# Mutating a nanobody against ZapA

The target is the cell division protein ZapA from Lacticaseibacillus: MTFQGGSQVGEQKRRYKAVIGNHTYTIIGAATPEHFAATTQLLNAQLAQIKALSPAMSDEQAAILLAFNAVSDVIKQQEAQDQAE

The starting binder is a nanobody, numbered sequentially along its chain: QVQLVESGGGLVQAGDSLTLSCAASGRLSEFGVNGWFRQHPGKEREFVASILIVIEDTYYADSVKGRFTISRDDVKNMVYLQMNSLKPEDTAVYYCAALRRRRISRRSGSNIYWGQGTQVTVSS

All structures and outcomes here are model predictions, and none has been checked by experiment.

## 1. R101→Y and R106→S

Are R101→Y and R106→S, both in the binder's CDR3, predicted to enhance affinity, reduce it or leave it alone? They should leave it much as in the reference, the best design so far, which for now is the starting nanobody.

R101 touches target N69 and forms a salt bridge with D73, but sits near the positive K76. Tyrosine exchanges this mixed setting for packing on target I50, L65 and N69, perhaps an even trade. Serine gives up only R106's faint contact with target A38 and L42. Neither mutation is kept.

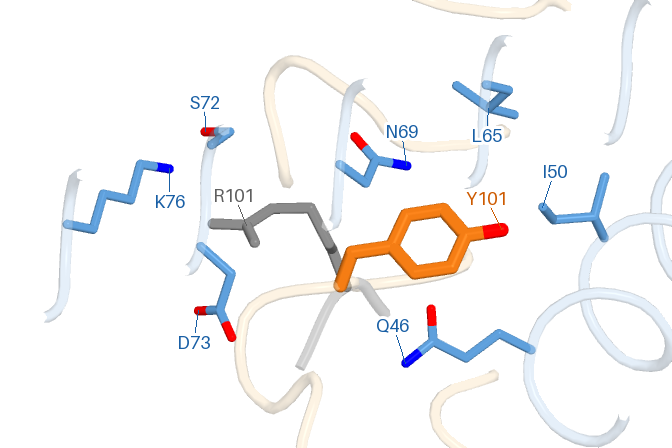
R101→Y near target I50, L65, N69 and D73, with the old side chain gray, the new one orange and target residues blue. Dashes in these pictures mark polar contacts in a single prediction; the text goes by what most predictions agree on, which may be fewer bonds.

## 2. R103→H and I104→L

Would the binder be expected to bind better or worse after R103→H and I104→L in CDR3? Neither; predicted binding is similar.

R103 only grazes target D73 and Q77, while histidine makes a backbone hydrogen bond to Q46. Leucine rests on target A70 instead of isoleucine's L42 and Q46. The loop seems to swap comparable contacts, and the reference stands.

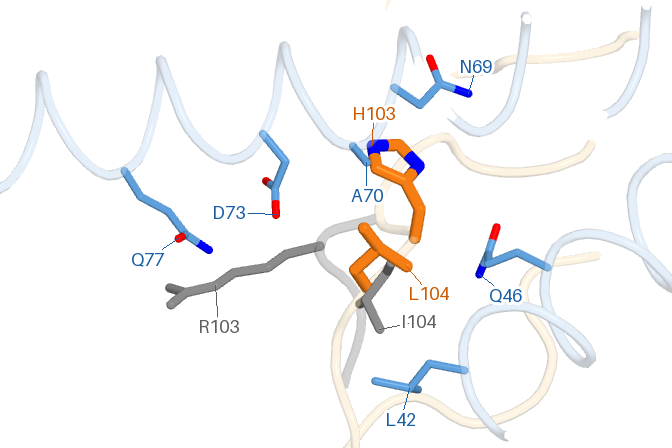
R103→H and I104→L near target L42, Q46, A70 and D73.

## 3. R102→L and R103→Y

What affinity change is expected from R102→L and R103→Y in CDR3? None to speak of.

Both arginines barely reach target D73, so their charges probably contribute little. Leucine settles against target Q46 and tyrosine merely brushes D73, while binder I104 loses target L42. The mutations are dropped.

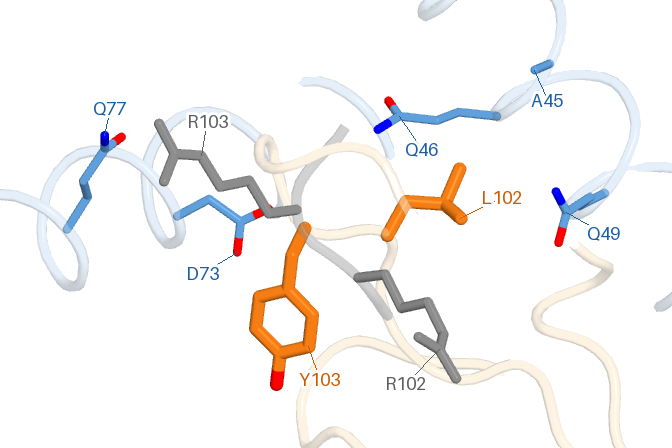
R102→L and R103→Y near target Q46, D73 and Q77.

## 4. N111→D

Can you tell whether N111→D in CDR3 damages the interface? Predicted binding likely holds.

Asparagine and the similarly shaped aspartate both make a backbone hydrogen bond to target Q49. The added charge brings no apparent benefit, and N111 stays.

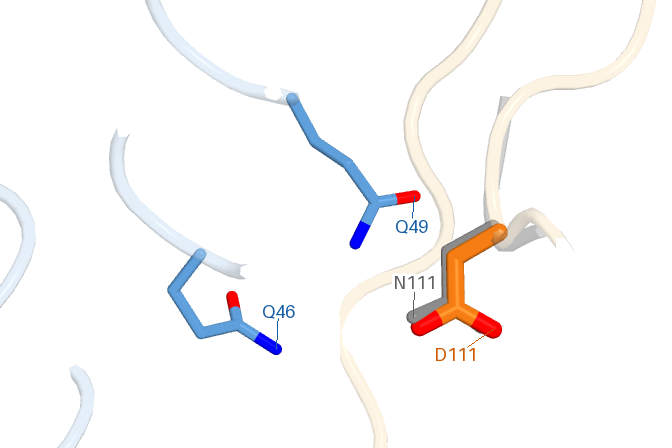
N111→D beside target Q46 and Q49.

## 5. V33→I and I55→F

Could V33→I in CDR1 and I55→F in CDR2 weaken the interaction? Unlikely; they are predicted to strengthen it.

V33 touches only target L53, whereas the longer isoleucine also reaches I50, S54 and L65. I55 has no stable partner, but phenylalanine lies against target I64, L65 and F68. Elsewhere, binder R101 trades target N69 and D73 for a hydrogen bond to S72, binder I104 gains a backbone hydrogen bond to D73, and binder A97 leaves target L53.

Covering more hydrophobic surface probably explains the gain, though neither mutation can be credited alone. This mutant becomes the reference.

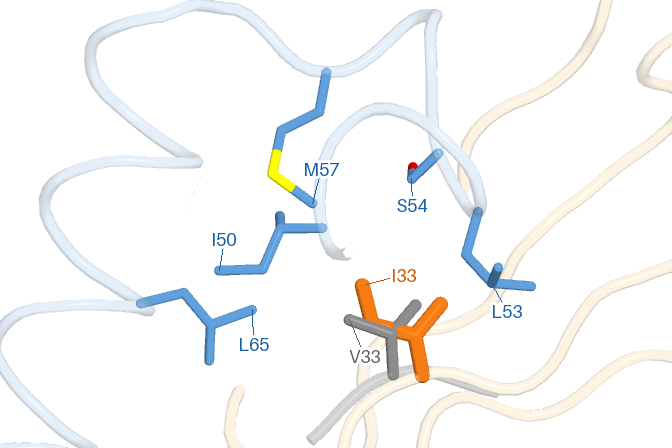
V33→I among target I50, L53, S54 and L65.

## 6. L52→V

Might the CDR2 mutant L52→V be expected to bind more poorly? No; it should bind better.

In the reference, L52 contacts only target M57. Valine, although smaller, meets both M57 and L65, perhaps because it fits more easily alongside the enlarged binder residues 33 and 55. V52 joins the reference.

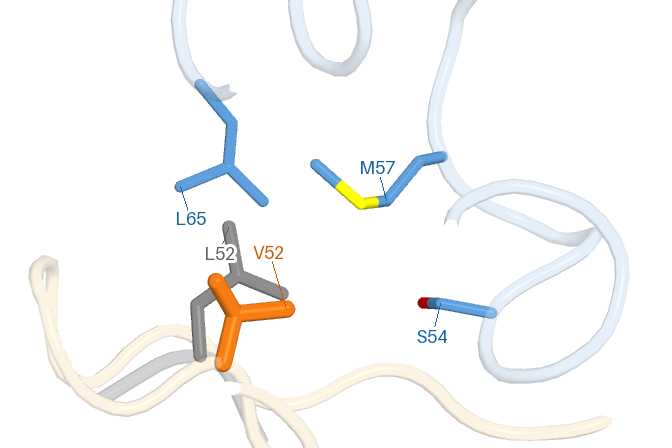
L52→V near target M57 and L65.

## 7. V54→E

Is V54→E in CDR2 predicted to be affinity-enhancing, affinity-reducing or neutral? Neutral.

Like valine, glutamate leans on target L65 and F68, presumably through its nonpolar stem. Binder R101 also no longer sits close to target K76. The charge is tolerated, but V54 stays.

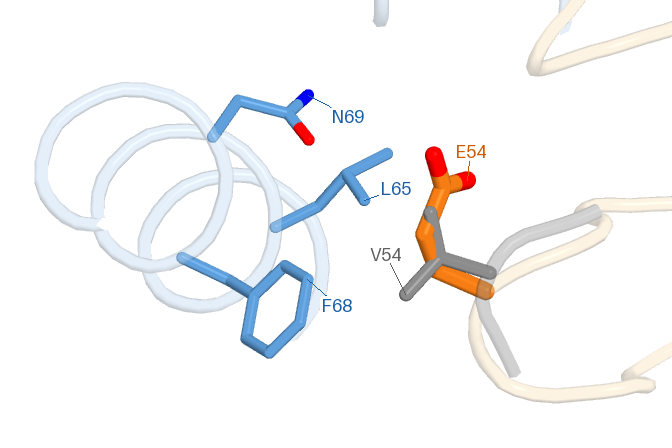
V54→E against target L65 and F68.

## 8. Y59→L and I104→V

Would predicted binding be better or worse after Y59→L in CDR2 and I104→V in CDR3? Worse, apparently.

Y59 spans target A56, M57 and Q61. Leucine keeps the first two but misses Q61, which hydrogen-bonds to binder D57 instead. Valine loses I104's packing on target L42, Q46 and A70 and only skims D73. Either shortened side chain could be responsible, and both are discarded.

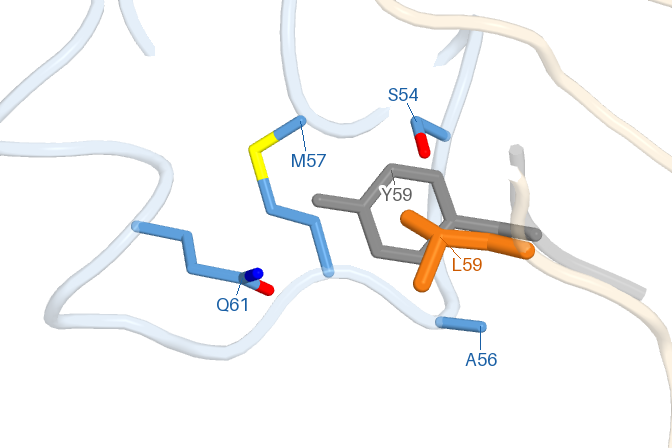
Y59→L near target A56, M57 and Q61.

## 9. Y59→N

What is the expected affinity change for Y59→N? A large decrease.

Asparagine hydrogen-bonds to target S54 but gives up the ring's packing on A56, M57 and Q61. Binder I33 and framework residue F47 also lose target S54 and A56, respectively. New hydrogen bonds, including one from binder D57 to target Q61, apparently cannot replace that packing. Y59 stays.

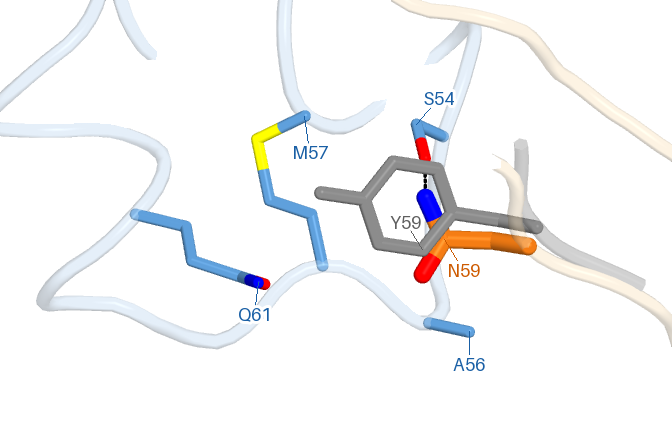
Y59→N near target S54, A56, M57 and Q61.

## 10. F55→I and L99→P

Would you say that F55→I in CDR2 and L99→P in CDR3 damage the interface? Yes, predicted binding suffers badly.

Restoring isoleucine removes the ring from target I64 and L65, leaving a glancing contact with Q61. Proline touches target Q49 and L53 rather than leucine's Q49 and I50, and may reshape the loop. Binder F31 and R100 gain contacts while F47, I104 and I112 lose some. The cost cannot be divided between the mutations, and neither is kept.

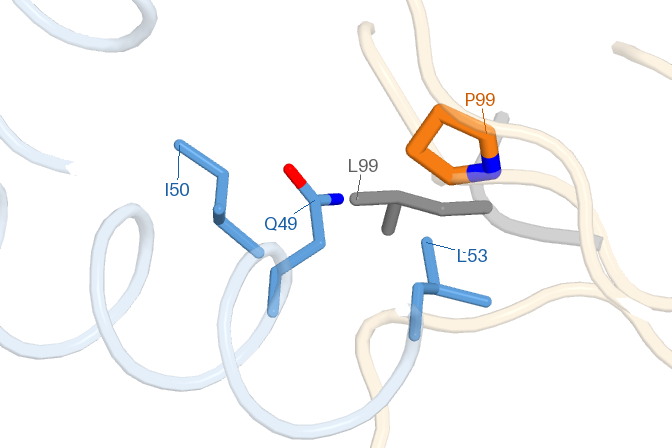
L99→P near target Q49, I50 and L53.

## 11. N111→V

Could N111→V weaken the interaction? Yes, the prediction is that it does.

The backbone hydrogen bond to target Q49 disappears, and valine finds no lasting contact. Since aspartate preserves that bond, a small polar residue may suit the local loop shape better than a branched hydrophobic one. N111 remains.

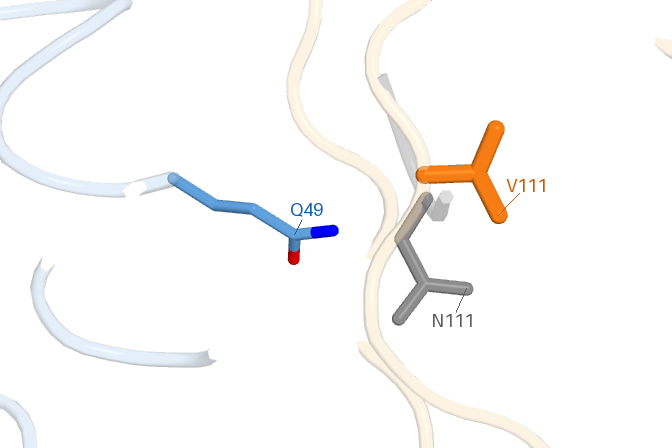
N111→V beside target Q49.

## 12. Y59→S

Might the Y59→S mutant be expected to bind more poorly? Yes, poorer binding is expected.

Serine scarcely touches target S54 and A56, and seems too short to replace tyrosine on M57 and Q61. Binder F55 picks up Q61, but I33 and F47 again lose a contact each. The reference is unchanged.

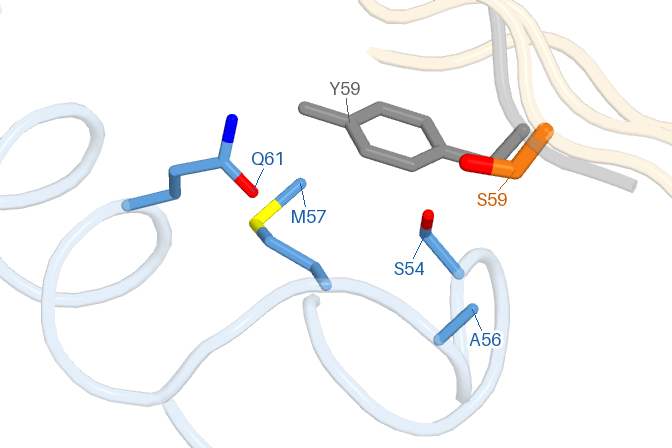
Y59→S near target S54, A56, M57 and Q61.

## 13. F55→Q and A98→M

Are F55→Q in CDR2 and A98→M in CDR3 predicted to enhance affinity, reduce it or leave it alone? To reduce it sharply.

Glutamine makes no steady contact where phenylalanine covers target I64 and L65. Methionine, like alanine, hardly reaches target L53, and binder F47 loses target A56. The missing ring is a plausible cause, although the bulkier residue 98 could also disturb the binder. Both mutations are dropped.

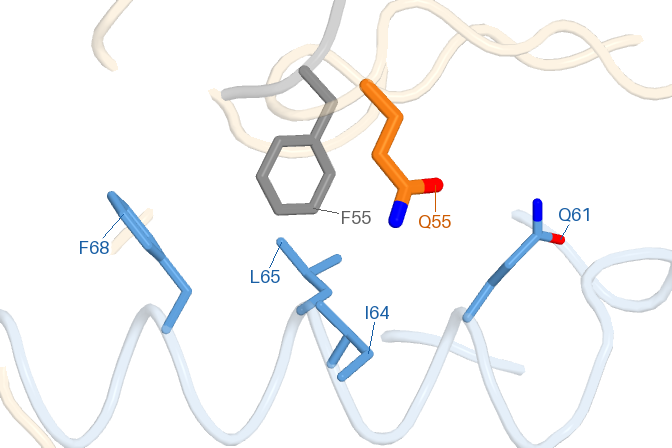
F55→Q near target I64, L65 and F68.

## 14. Y59→T

Would the binder be expected to bind better or worse after Y59→T? Worse.

Threonine retains only target A56 of tyrosine's three partners. Binder F55 and A97 gain contacts with target Q61 and L53, but binder F47 and V52 lose target A56 and L65. Reach again seems to be lacking, so Y59 stays.

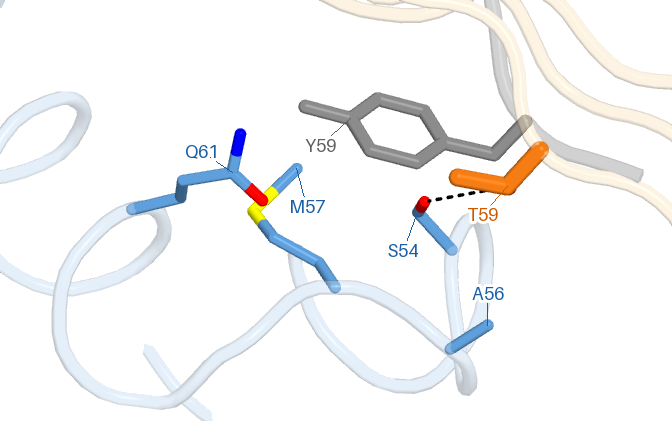
Y59→T near target A56, M57 and Q61.

## 15. R101→Q

What is the expected affinity change for R101→Q? Essentially none.

The contacts of R101 vary between models; here it hydrogen-bonds to target N69 and pairs with D73, still close to K76. Glutamine just brushes N69, while binder R103 comes to rest on D73. Relief from K76's like charge may offset the lost bonds. The reference keeps R101.

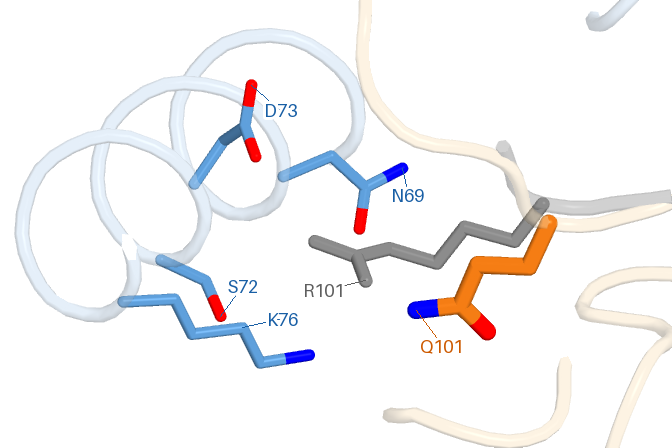
R101→Q near target N69, D73 and K76.

## 16. V54→I and N111→Y

Can you tell whether V54→I and N111→Y damage the interface? Yes, predicted binding likely suffers.

Isoleucine keeps valine's contact with target F68 but loses L65, and binder F47 loses target A56. Tyrosine grazes target Q49 without asparagine's backbone hydrogen bond. That loss echoes N111→V, though this pair does not isolate it. Neither mutation is adopted.

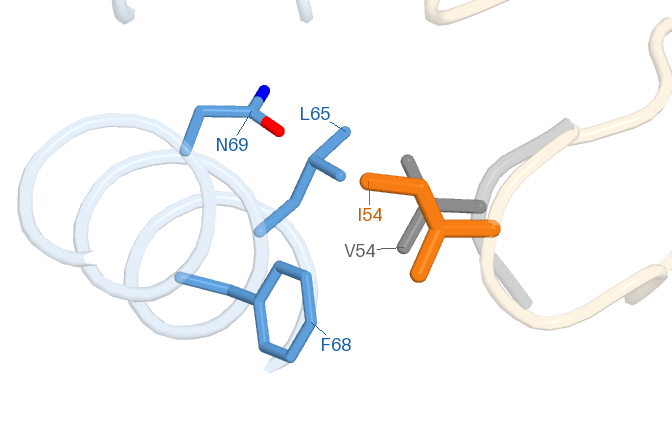
V54→I near target L65 and F68.

## 17. Y59→V

Could Y59→V weaken the interaction? Yes, it is predicted to weaken it greatly.

Valine holds target A56 but not M57 or Q61, and binder I33 and F47 each lose a contact. Hydrophobicity alone seems unable to stand in for the long aromatic side chain. The contacts do not explain why valine and asparagine fare worse than serine and threonine. Y59 is retained.

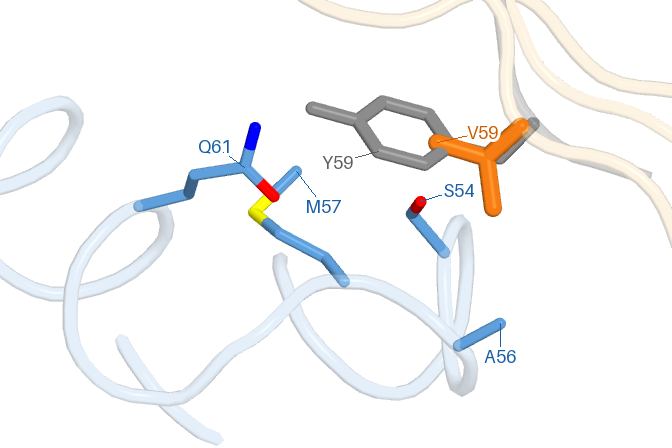
Y59→V near target A56, M57 and Q61.

## 18. G32→L

Might the CDR1 mutant G32→L be expected to bind more poorly? No; the model has it binding better.

Glycine has no side chain and no steady contact. Leucine packs against target N69, probably extending the surface covered by its neighbor I33. This mutant becomes the reference.

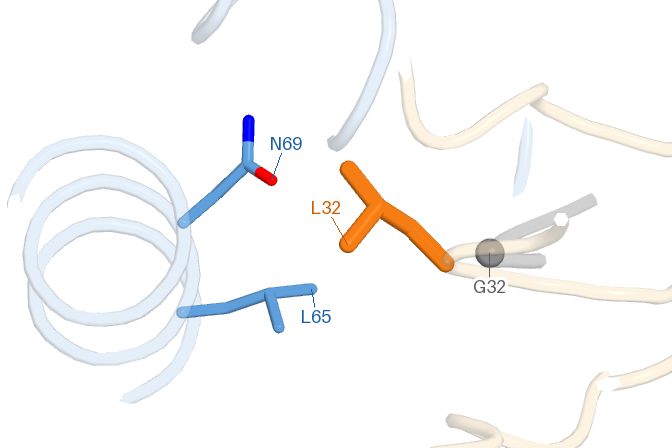
G32→L near target L65 and N69.

## What the predictions favor

The best design carries G32→L, V33→I, L52→V and I55→F: QVQLVESGGGLVQAGDSLTLSCAASGRLSEFLINGWFRQHPGKEREFVASIVIVFEDTYYADSVKGRFTISRDDVKNMVYLQMNSLKPEDTAVYYCAALRRRRISRRSGSNIYWGQGTQVTVSS

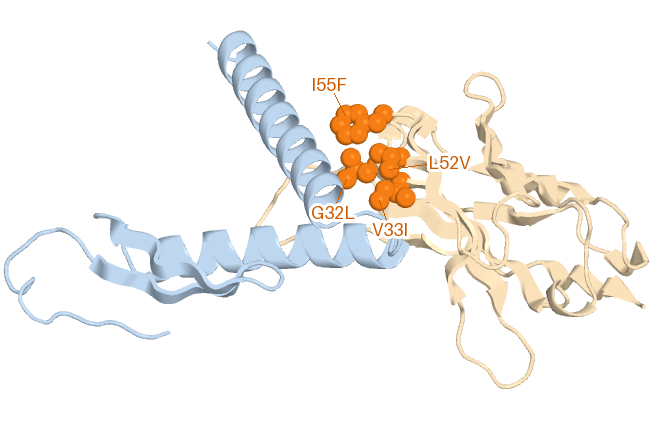
The final complex, with the target pale blue, the binder pale orange and side chains that differ from the start as orange spheres.

This design is predicted to bind far better than the starting nanobody, though its modelled interface is only moderately confident.

The predictions favor close hydrophobic packing over target I50, L53, M57, I64, L65 and F68. On the binder, that means isoleucine at 33 together with an aromatic ring at 55, a compact valine at 52, and leucine at 32 reaching target N69. Tyrosine at 59 spans target A56, M57 and Q61, and every mutant that replaces it fares worse. Position 111 prefers asparagine or aspartate, which preserve the backbone hydrogen bond to target Q49.

Binder arginines 101 to 103 and 106 tolerate the replacements tried, as position 54 tolerates glutamate, but without gain. The changes to avoid are a smaller residue at 59, a hydrophobic one at 111 and, on the evidence of paired mutations, losing the ring at 55. Proline at 99, methionine at 98 and valine at 104 remain suspect, since each appears only in a poorer double mutant.